User: The target is the ferric uptake regulation protein (Fur) from an unclassified Pseudorhodoferax, and the binder is a 70-residue minibinder.
Target sequence: MPATIFPPRAPCTTELTQRALAMLQRSHKRPTLLRVHLLESLMALDTEKGGATVDELYIHLQQRGTPISVPSIYKVLAELVAAQAIDRHSVEQGPTVFVVRRAAHMTHLVCTGCQAVRSLEASALRKRLLAAAAAEGFEVQDMVFTLRGRCSACAAAPCRPGRRPATQAGRPAPR
Starting binder sequence: MTIMIEFYKDKKGKKRYFLYMYDDDDEKLKEIEIPSLSEVEKIIEELKKIAKDIEVNAFGDNIFILFDIN

A model of the two together, with the target as the first chain:
């Protein structure tokens, strides 16, 4: 009788939950249900595509069965940015993209055409920047930097001038 | 408890103002629309007097001010 071969299934939700709890603990934030679920969704989208807009987080949270309004998402995101648990990146006339705050060795490439975010390993560059600041007698308390440009797809083809087609009547997407 | 003030601009460019109240578990206890900027400014001045912490955030066209009341 052939043995059923099951590839090991890392419990993704358990791993993401543990990471979310660790992030909140480092940031001195109590682990509320919304904070944990939002961080889990952000981490999943960050792994998949390098970050998330509020609209993408809203859709992802709805698909997970977490009913939450867009203003409540902004509230939690604002608190997590202020606590330096996550980072935000903005482009001119485009939606803010939220990313998991990486260890100091990562930075981000943000496409101004399609808002895609990719991670770039930058530990040596960050070390050089810290050394340069120290040579000026400057104490660095936080370093976040982003490279903004156009990805190869957007550079090769005309892009629409708008960022996202989500033009909303009155308030943002359903609350 | 957190009180959040939202400065929102709809797709027609009309400015709207909202107040939200959240408990410590991020549950929304209240949502009201504030009818005018002058009234928003009065509310903000009173909240500044009692808040332990104030956060100002801009996400695209929307500005959020968070007041930590406890």
């Amino acid at each position: 009788m052939p043995a059923t071969i099951f590839p090991p299934r890392a419990p993704c939700t358990t791993e993401l939950t543990q990471r979310a709890l660790a992030m909140l603990q480092r940031s001195h934030k109590r682990p509320t249900l919304l904070r944990v679920h939002l961080l889990e969704s952000l981490m999943a989208l960050d792994t998949e595509k390098g970050g998330a807009t509020v609209d993408e987080l809203y859709i992802h949270l709805q698909q997970r069965g977490t009913p939450i309004s867009v203003p409540s998402i902004y509230k939690v995101l604002a608190e997590l940015v202020a606590a330096q648990a996550i980072d935000r990146h903005s482009v001119e006339q485009g939606p803010t993209v939220f990313v998991v705050r990486r260890a100091a060795h990562m930075t981000h490439l943000v496409c101004t055409g399609c808002q895609a975010v990719r991670s770039l390993e930058a530990s040596a560059l960050r070390k050089r920047l810290l050394a340069a600041a120290a040579a000026e007698g400057f104490e660095v308390q936080d370093m976040v930097f982003t490279l903004r440009g156009r990805c190869s797809a957007c550079a090769a083809a005309p892009c629409r001038p708008g960022r996202r087609p989500a033009t909303q009547a009155g308030r943002p997407a359903p609350r | 408890m957190t009180i959040m003030i939202e400065f929102y601009k709809d797709k027609k460019g009309k400015k709207r103002y909202f107040l939200y109240m959240y408990d410590d578990d991020d549950e929304k206890l209240k949502e009201i629309e504030i009818p005018s900027l002058s009234e928003v400014e009065k509310i903000i001045e009173e909240l500044k007097k009692i808040a332990k912490d104030i956060e100002v955030n801009a996400f695209g066209d929307n500005i959020f001010i968070l007041f930590d009341i406890n």
Every structure and binding effect we discuss here is inferred by computation; none has been observed in an experiment. What's the binding verdict on Y22F + K28Q?

Expert: Favorable: stronger predicted binding, so this variant becomes the incumbent. Y22 sits on the binder's second strand, where it hydrogen-bonds to target S72 and packs against S72 and K75. F22 gives up that hydrogen bond but keeps both packing contacts and adds target P71. In the nearby loop, K28 makes only marginal contact with S69 and S72, while Q28 hydrogen-bonds to S69 and packs against P71. A plausible reason is the better nonpolar cover over P71, but the two mutations come together, so neither can claim the gain.

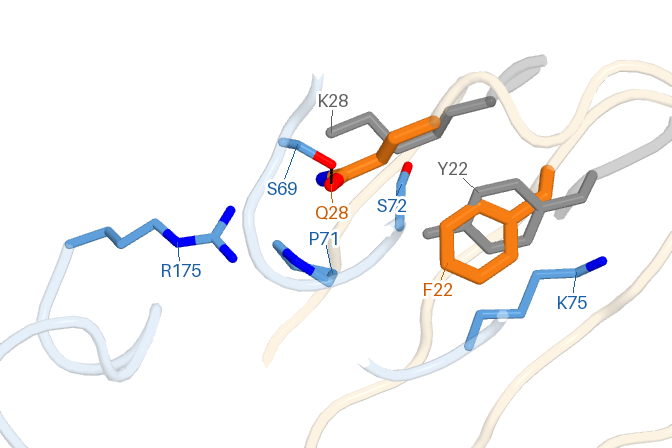
Close-up of Y22F + K28Q, with the old side chains in gray, the new ones in orange and target residues S69, P71, S72, K75 and R175 in blue. Throughout, dashed lines are the polar contacts of just the one model drawn; only those that persist from model to model count as bonds in the text.

User: Does E6Q + Y8R give this binder better affinity for the target than the incumbent has?

Expert: No, much poorer affinity is predicted, and the incumbent stays. Both residues lie on the first strand and face target R171: E6 through a salt bridge, Y8 through packing. Q6 has no charge to offer R171, and R8 brings a positive charge towards a positive residue. Lost attraction plus new repulsion would fit the result. That is an inference, because the model doesn't settle on a reliable placement for this variant and its new contacts can't be read.

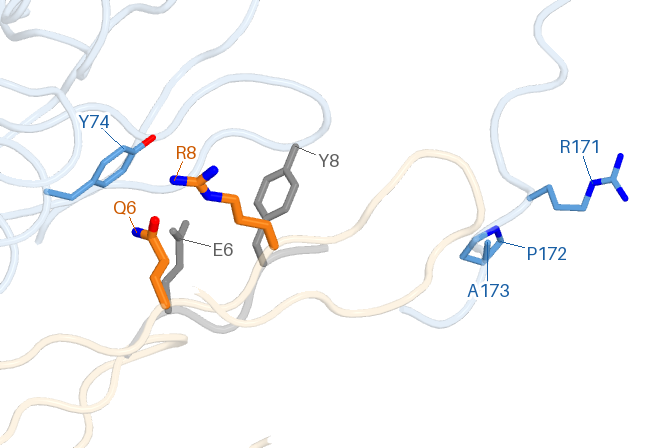
Close-up of E6Q + Y8R, with target residues Y74, R171, P172 and A173.

User: Kindly tell me what you would expect F18D + D24E + F59M to do to the strength of binding, if anything.

Expert: Probably weaken it, by a clear but not extreme margin; the incumbent is unchanged. F18, on the second strand, has no steady target contact before or after. D24, in a loop, holds target R30 through its backbone, and E24 still does. The visible change is on the fourth strand: F59 packs against target Y74, L77, A78, R88, T96 and F98, whereas M59 loses R88 and T96. Binder E31 also loses its salt bridge and packing with R175. Losing an aromatic ring at 59 may matter, but three mutations share the blame.

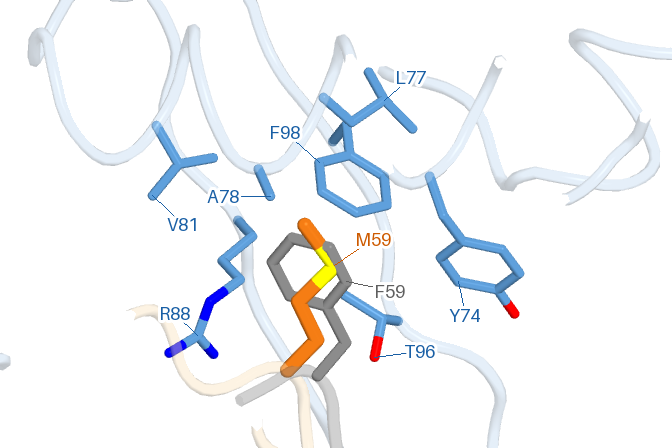
Close-up of F59M, with target residues Y74, L77, A78, V81, R88, T96 and F98.

User: What's the verdict on M4L + R16L?

Expert: Unfavorable: far weaker predicted binding, so the incumbent holds. M4, on the first strand, packs against target P71 and K75. R16, on the second strand, only grazes P174. Leucine is nonpolar like methionine, so a simple loss of greasy character doesn't account for the drop. The variant's predicted pose is too uncertain to show what replaces the old contacts, and the cause stays open.

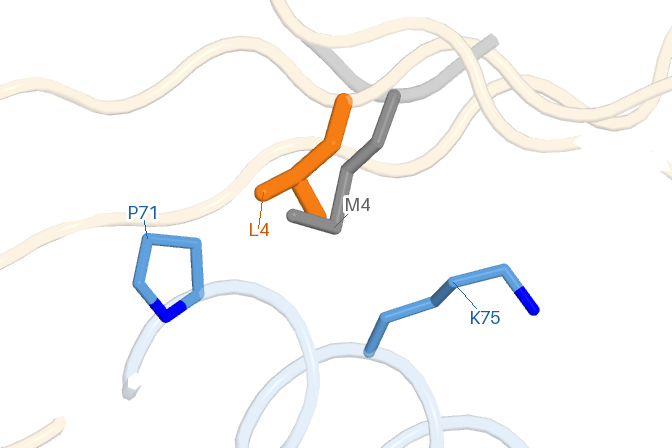
Close-up of M4L, with target residues P71 and K75.

User: Would D26Y + Q28L bind the target more tightly than the incumbent?

Expert: No, the prediction is much poorer affinity, and nothing is carried forward. D26 is a busy loop residue: it forms salt bridges with target R35 and K75, hydrogen-bonds to T32 and S72, the latter through its backbone, and packs against L34 and V76. Its one awkward neighbor is E79, which has the same charge. Q28 hydrogen-bonds to S69 and packs against P71. Y26 has no negative charge for R35 and K75, and L28 can't hydrogen-bond through its side chain. Those losses probably contribute, though no trustworthy pose shows the new arrangement.

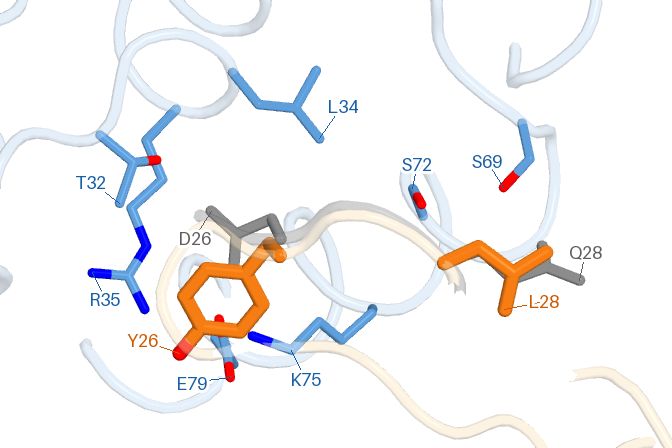
Close-up of D26Y + Q28L, laid onto the earlier design's pose, with target residues T32, L34, R35, S69, S72, K75 and E79.

User: And E6N + Y20E: what would you expect it to do to binding strength?

Expert: Probably weaken it, and by a lot; the incumbent remains. E6 pairs with target R171 across a salt bridge, and Y20, on the second strand, packs against P71. N6 removes the negative charge facing R171. E20 swaps an aromatic ring for a charged group beside a proline, which is likely a poor trade. The model can't place this variant with confidence, so the two effects can't be told apart.

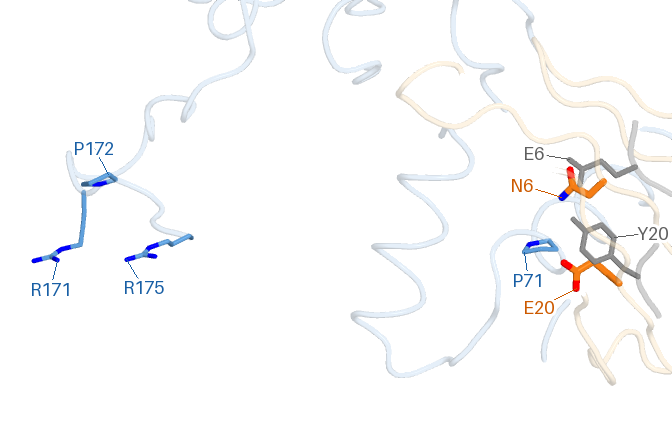
Close-up of E6N + Y20E, with target residues P71, R171, P172 and R175.

User: What's the binding verdict on F22T + Q28L?

Expert: Unfavorable: much weaker predicted binding, with the incumbent kept. This time the new contacts are readable. F22 packs against target P71, S72 and K75; T22 keeps only K75, which it also hydrogen-bonds. L28 still touches S69 but loses the hydrogen bond to it and the packing on P71. Elsewhere, E6 and Y20 pick up R175, while D24 loses R30 and D26 loses its hydrogen bond to T32. The likeliest reading is that the small, polar threonine leaves P71 poorly covered, although L28 may share responsibility.

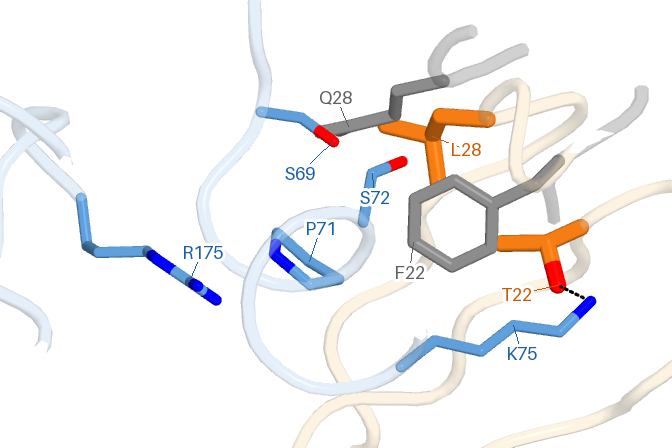
Close-up of F22T + Q28L, with target residues S69, P71, S72, K75 and R175.

User: Does M4L + Y20V improve affinity over the incumbent?

Expert: No, affinity is predicted to be far poorer, and the incumbent stands. Both original side chains pack against target P71, and M4 also reaches K75. Both replacements are nonpolar, so polarity isn't the issue. Valine is smaller than tyrosine and has no ring, which may uncover P71. M4L has now appeared in two failing variants, each time with a companion, and neither gives a dependable pose.

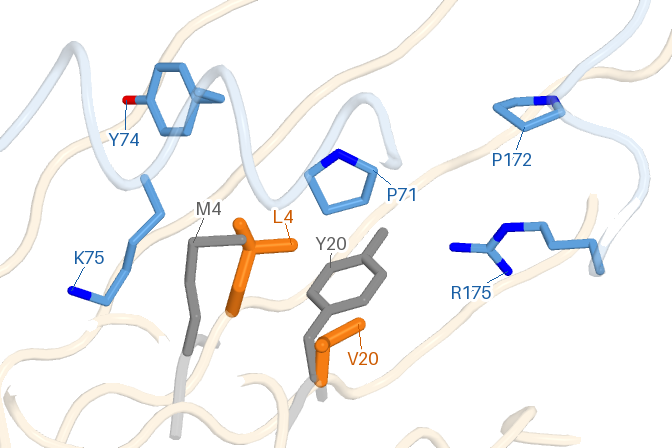
Close-up of M4L + Y20V, with target residues P71, Y74, K75, P172 and R175.

User: What would you expect I34L + E55L to do to the strength of binding, if anything?

Expert: Probably strengthen it; this variant is the new incumbent. Position 34, in a loop, has no steady target contact with either side chain. E55, on the fourth strand, packs against target A82 alone, while L55 packs against A78, E79 and A82. Leucine suits the two alanines better than a charged glutamate, and it takes a negative charge away from E79. N57 also gains a hydrogen bond to R88, while E31 loses its packing on R175. The contacts point towards E55L, but the pair was never separated.

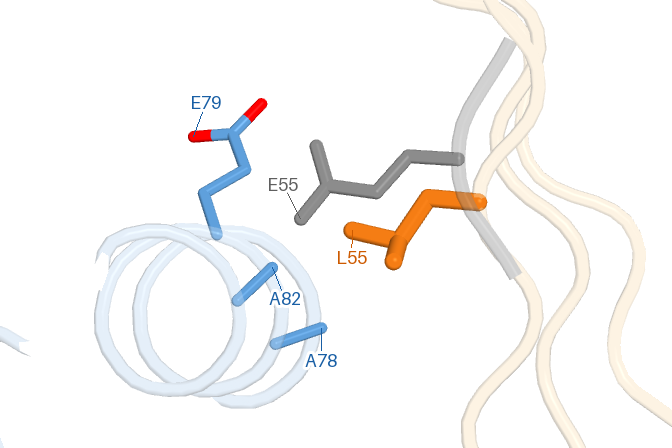
Close-up of E55L, with target residues A78, E79 and A82.

User: What's the verdict on F59W + L66F?

Expert: Unfavorable: far weaker predicted binding, so the incumbent stays. W59 touches the same target residues as F59: Y74, L77, A78, R88 and F98. On the fifth strand, F66 keeps K75 and A78 but loses E79. Contacts fade around them too: M4 with K75, L55 with E79 and N57 with A78. Both new side chains are larger, so crowding is a possible cause, but these modest losses don't fully explain so large a drop.

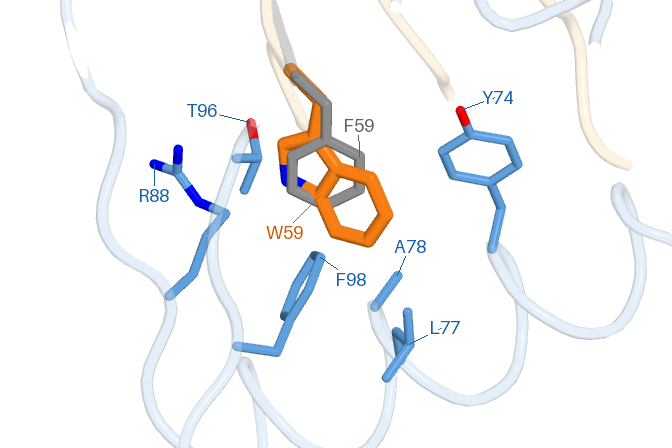
Close-up of F59W, with the old binder laid onto the new pose and target residues Y74, L77, A78, R88, T96 and F98.

User: Is T2Y + M4Q predicted to bind better than the incumbent?

Expert: No, much poorer affinity is expected, and the incumbent is unchanged. The two residues share the first strand. T2 packs against target K75, and M4 against K75 and P71. Q4 puts a polar amide where a nonpolar side chain met the proline, and Y2 is far bulkier than threonine. Either could hurt, but the variant has no reliable pose to say which does.

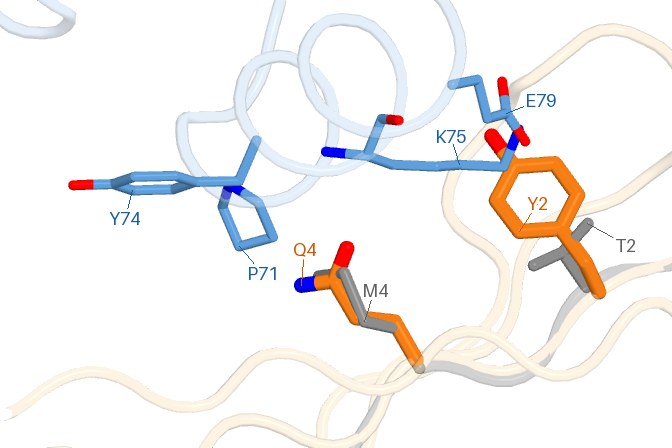
Close-up of T2Y + M4Q, laid onto the earlier design's pose, with target residues P71, Y74, K75 and E79.

User: Then M4Q + D25L: what effect on binding strength would you expect?

Expert: Probably a large weakening, leaving the incumbent in place. M4Q again puts a polar group against target P71 and K75. D25, in the loop after the second strand, forms a salt bridge with R30, and uncharged L25 can't. Losing that attraction is a reasonable part of the explanation, but M4Q comes with it, and the new pose is too unsure to divide the effect.

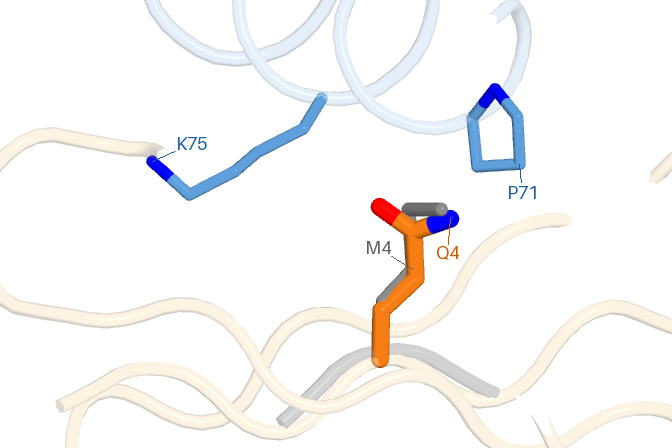
Close-up of M4Q, laid onto the earlier design's pose, with target residues P71 and K75.

User: What's the binding verdict on D25E + A58V?

Expert: Unfavorable: weaker predicted binding, though not drastically so, and the incumbent remains. E25 keeps the salt bridge with target R30. V58, on the fourth strand, keeps the backbone hydrogen bond to R88. E6 even gains a salt bridge with R175. Nothing in these contacts explains the decline. Both new side chains are slightly larger than the old ones, but whether that matters is unclear.

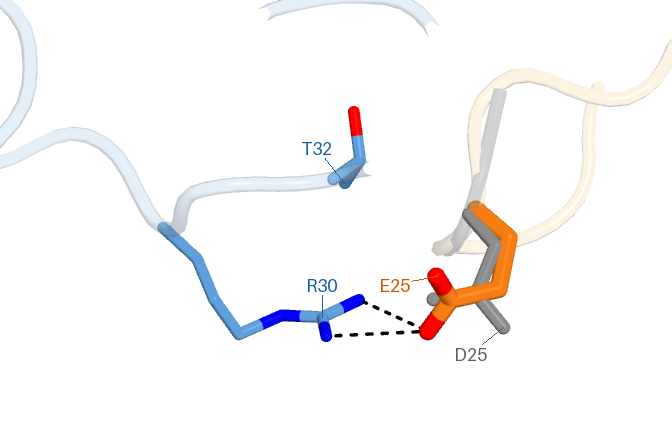
Close-up of D25E, with target residues R30 and T32.

User: Does D26W + N62M give better affinity than the incumbent has?

Expert: No, far poorer affinity is predicted; the incumbent holds. D26 still bridges target R35 and K75, hydrogen-bonds to T32 and packs against L34 and V76. W26, like Y26 earlier, is a large, uncharged aromatic that can't replace those salt bridges, which probably counts against it. N62, on the fifth strand, makes only slight contact with Y74, so its part is harder to judge. The variant's pose is not dependable.

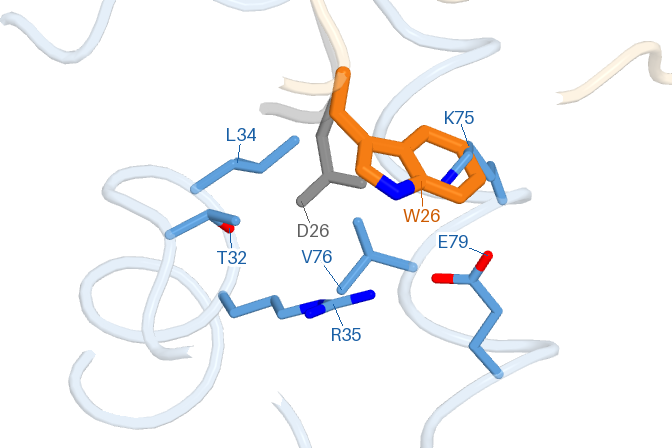
Close-up of D26W, laid onto the earlier design's pose, with target residues T32, L34, R35, K75, V76 and E79.

User: What would M4V + D24E be expected to do to binding, if anything?

Expert: Probably weaken it severely, so the incumbent stays. M4 packs against target P71 and K75, and valine is a shorter side chain that may not cover both. D24 holds R30 through its backbone, so the side-chain swap need not break that contact; it survived in the earlier D24E variant. Here the pose is too uncertain to check.

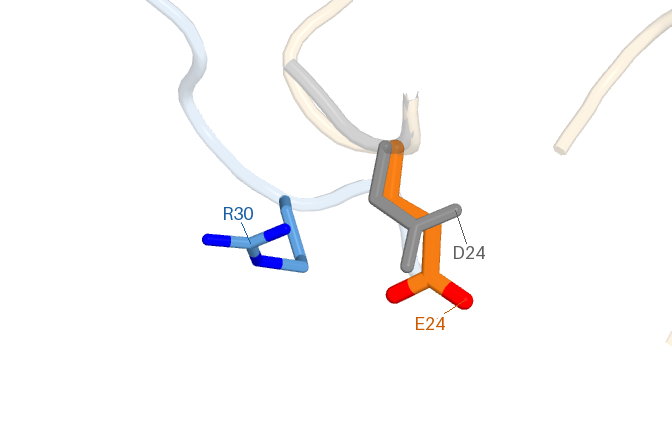
Close-up of D24E, with target residue R30.

User: What's the verdict on Y20I + F64D?

Expert: Unfavorable: much weaker predicted binding, with no change of incumbent. Y20 packs against target P71, and F64, on the fifth strand, packs against Y74. Both mutations remove an aromatic ring, and D64 puts a charge beside the ring of Y74. That loss of aromatic packing is a sensible suspect, but without a confident pose the two sites can't be separated.

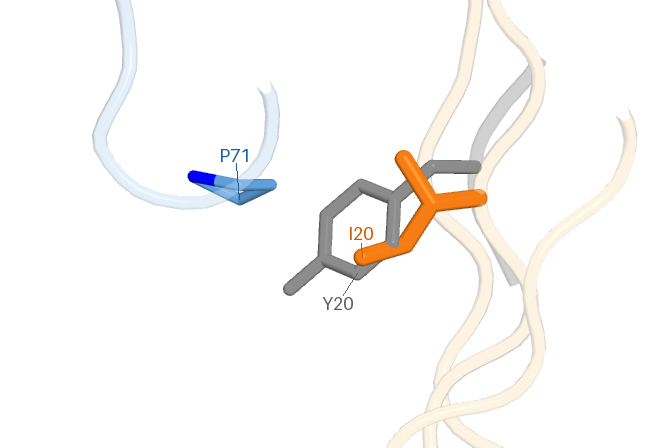
Close-up of Y20I, with target residue P71.

User: Is N57Q + N62Q + D68N predicted to have better affinity than the incumbent?

Expert: Yes, better affinity, and it becomes the incumbent. On the fourth strand, Q57 keeps the hydrogen bond to target R88 and the packing on A78, and adds V81. On the fifth, N62 only skims Y74, whereas Q62 both packs against it and hydrogen-bonds to it. Position 68 has no steady target contact either way. F59 gains V81, while L55 loses A78. Glutamine is longer than asparagine but equally polar, which may explain the added reach, though the three mutations were not tested apart.

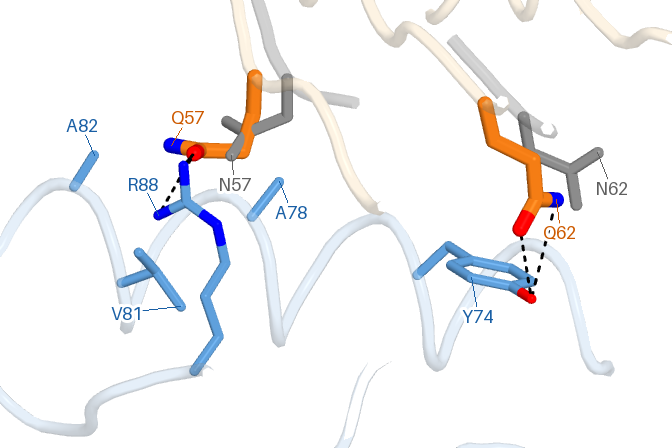
Close-up of N57Q + N62Q, with target residues Y74, A78, V81, A82 and R88.

User: And E31A + F64Q: what would you expect for binding strength?

Expert: Probably a large weakening, so the incumbent is kept. F64 packs against target Y74, and Q64 hardly reaches it. E31, on the third strand, has only a faint contact with P71, while A31 packs against P172. Y8 and F18 also gain contacts near the target's tail, but Q57 loses V81 and F59 loses both L77 and V81. Replacing an aromatic side chain with a polar one at 64 is the likelier problem, though E31A isn't excluded.

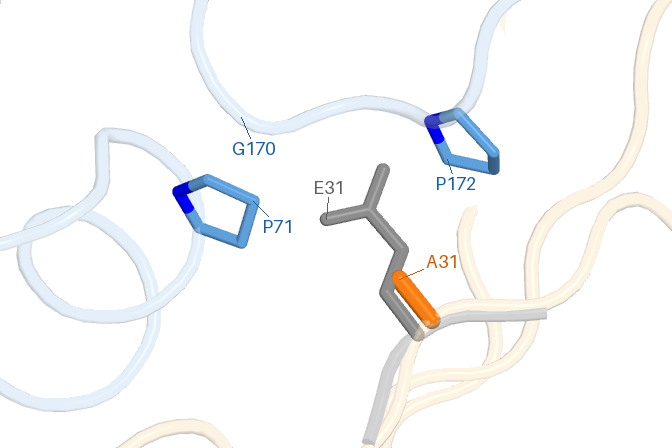
Close-up of E31A, with target residues P71, G170 and P172.

User: Which design is best overall?

Expert: The variant with N57Q + N62Q + D68N, which also carries Y22F, K28Q, I34L and E55L. It is predicted to bind far more strongly than the starting design, with a confidently modelled interface.
Final binder sequence: MTIMIEFYKDKKGKKRYFLYMFDDDDEQLKEIELPSLSEVEKIIEELKKIAKDILVQAFGDQIFILFNIN

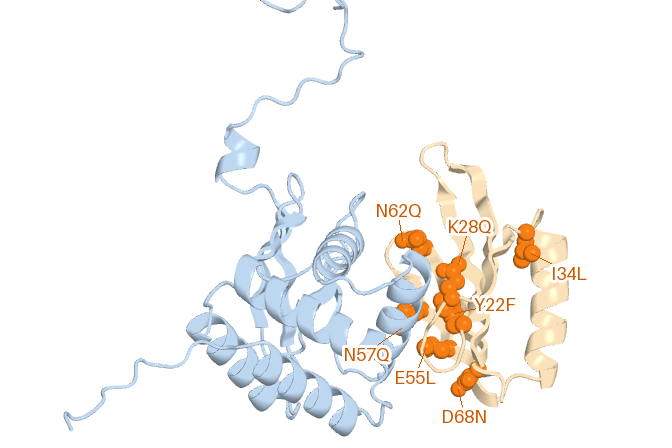
The whole final complex, with the target in pale blue, the binder in pale orange and the side chains that differ from the start as orange spheres.

User: So what does this target want from a binder?

Expert: The predictions favor a mostly nonpolar surface with charges and amides at particular places. Around target P71 and K75, they favor M4, Y20 and F22. Every variant changing M4 to L, Q or V is predicted to fall far behind, as is every one changing Y20 to E, V or I, but always with a second mutation present. Phenylalanine at 22 appears in a gain, and threonine there in a loss.

Over the helix carrying Y74, L77, A78 and V81, F59 is the broadest contact. Neither M59 nor W59 appears in a successful variant, so a phenyl ring looks like the safest choice. F64 should probably stay aromatic against Y74, since D64 and Q64 both accompany large losses. L55 suits the stretch from A78 to A82, and L66 is best left alone on present evidence.

The loop wants negative charge: D26 facing R35 and K75, and D25 facing R30. Large uncharged aromatics at 26 are best avoided. At 25, even charge-preserving glutamate comes with a weaker prediction, for no visible reason. D24 touches R30 through its backbone, yet both variants with E24 rank lower, so aspartate is the cautious choice.

Amides suit the edges: Q28 for S69, Q57 for R88 and Q62 for Y74. L28 appears only in losing variants. E6 also merits caution: both mutations that remove its charge come with large predicted losses, although it makes no listed contact in the final interface. Since almost every lesson rests on combined mutations, single changes at these positions would be the clearest next test.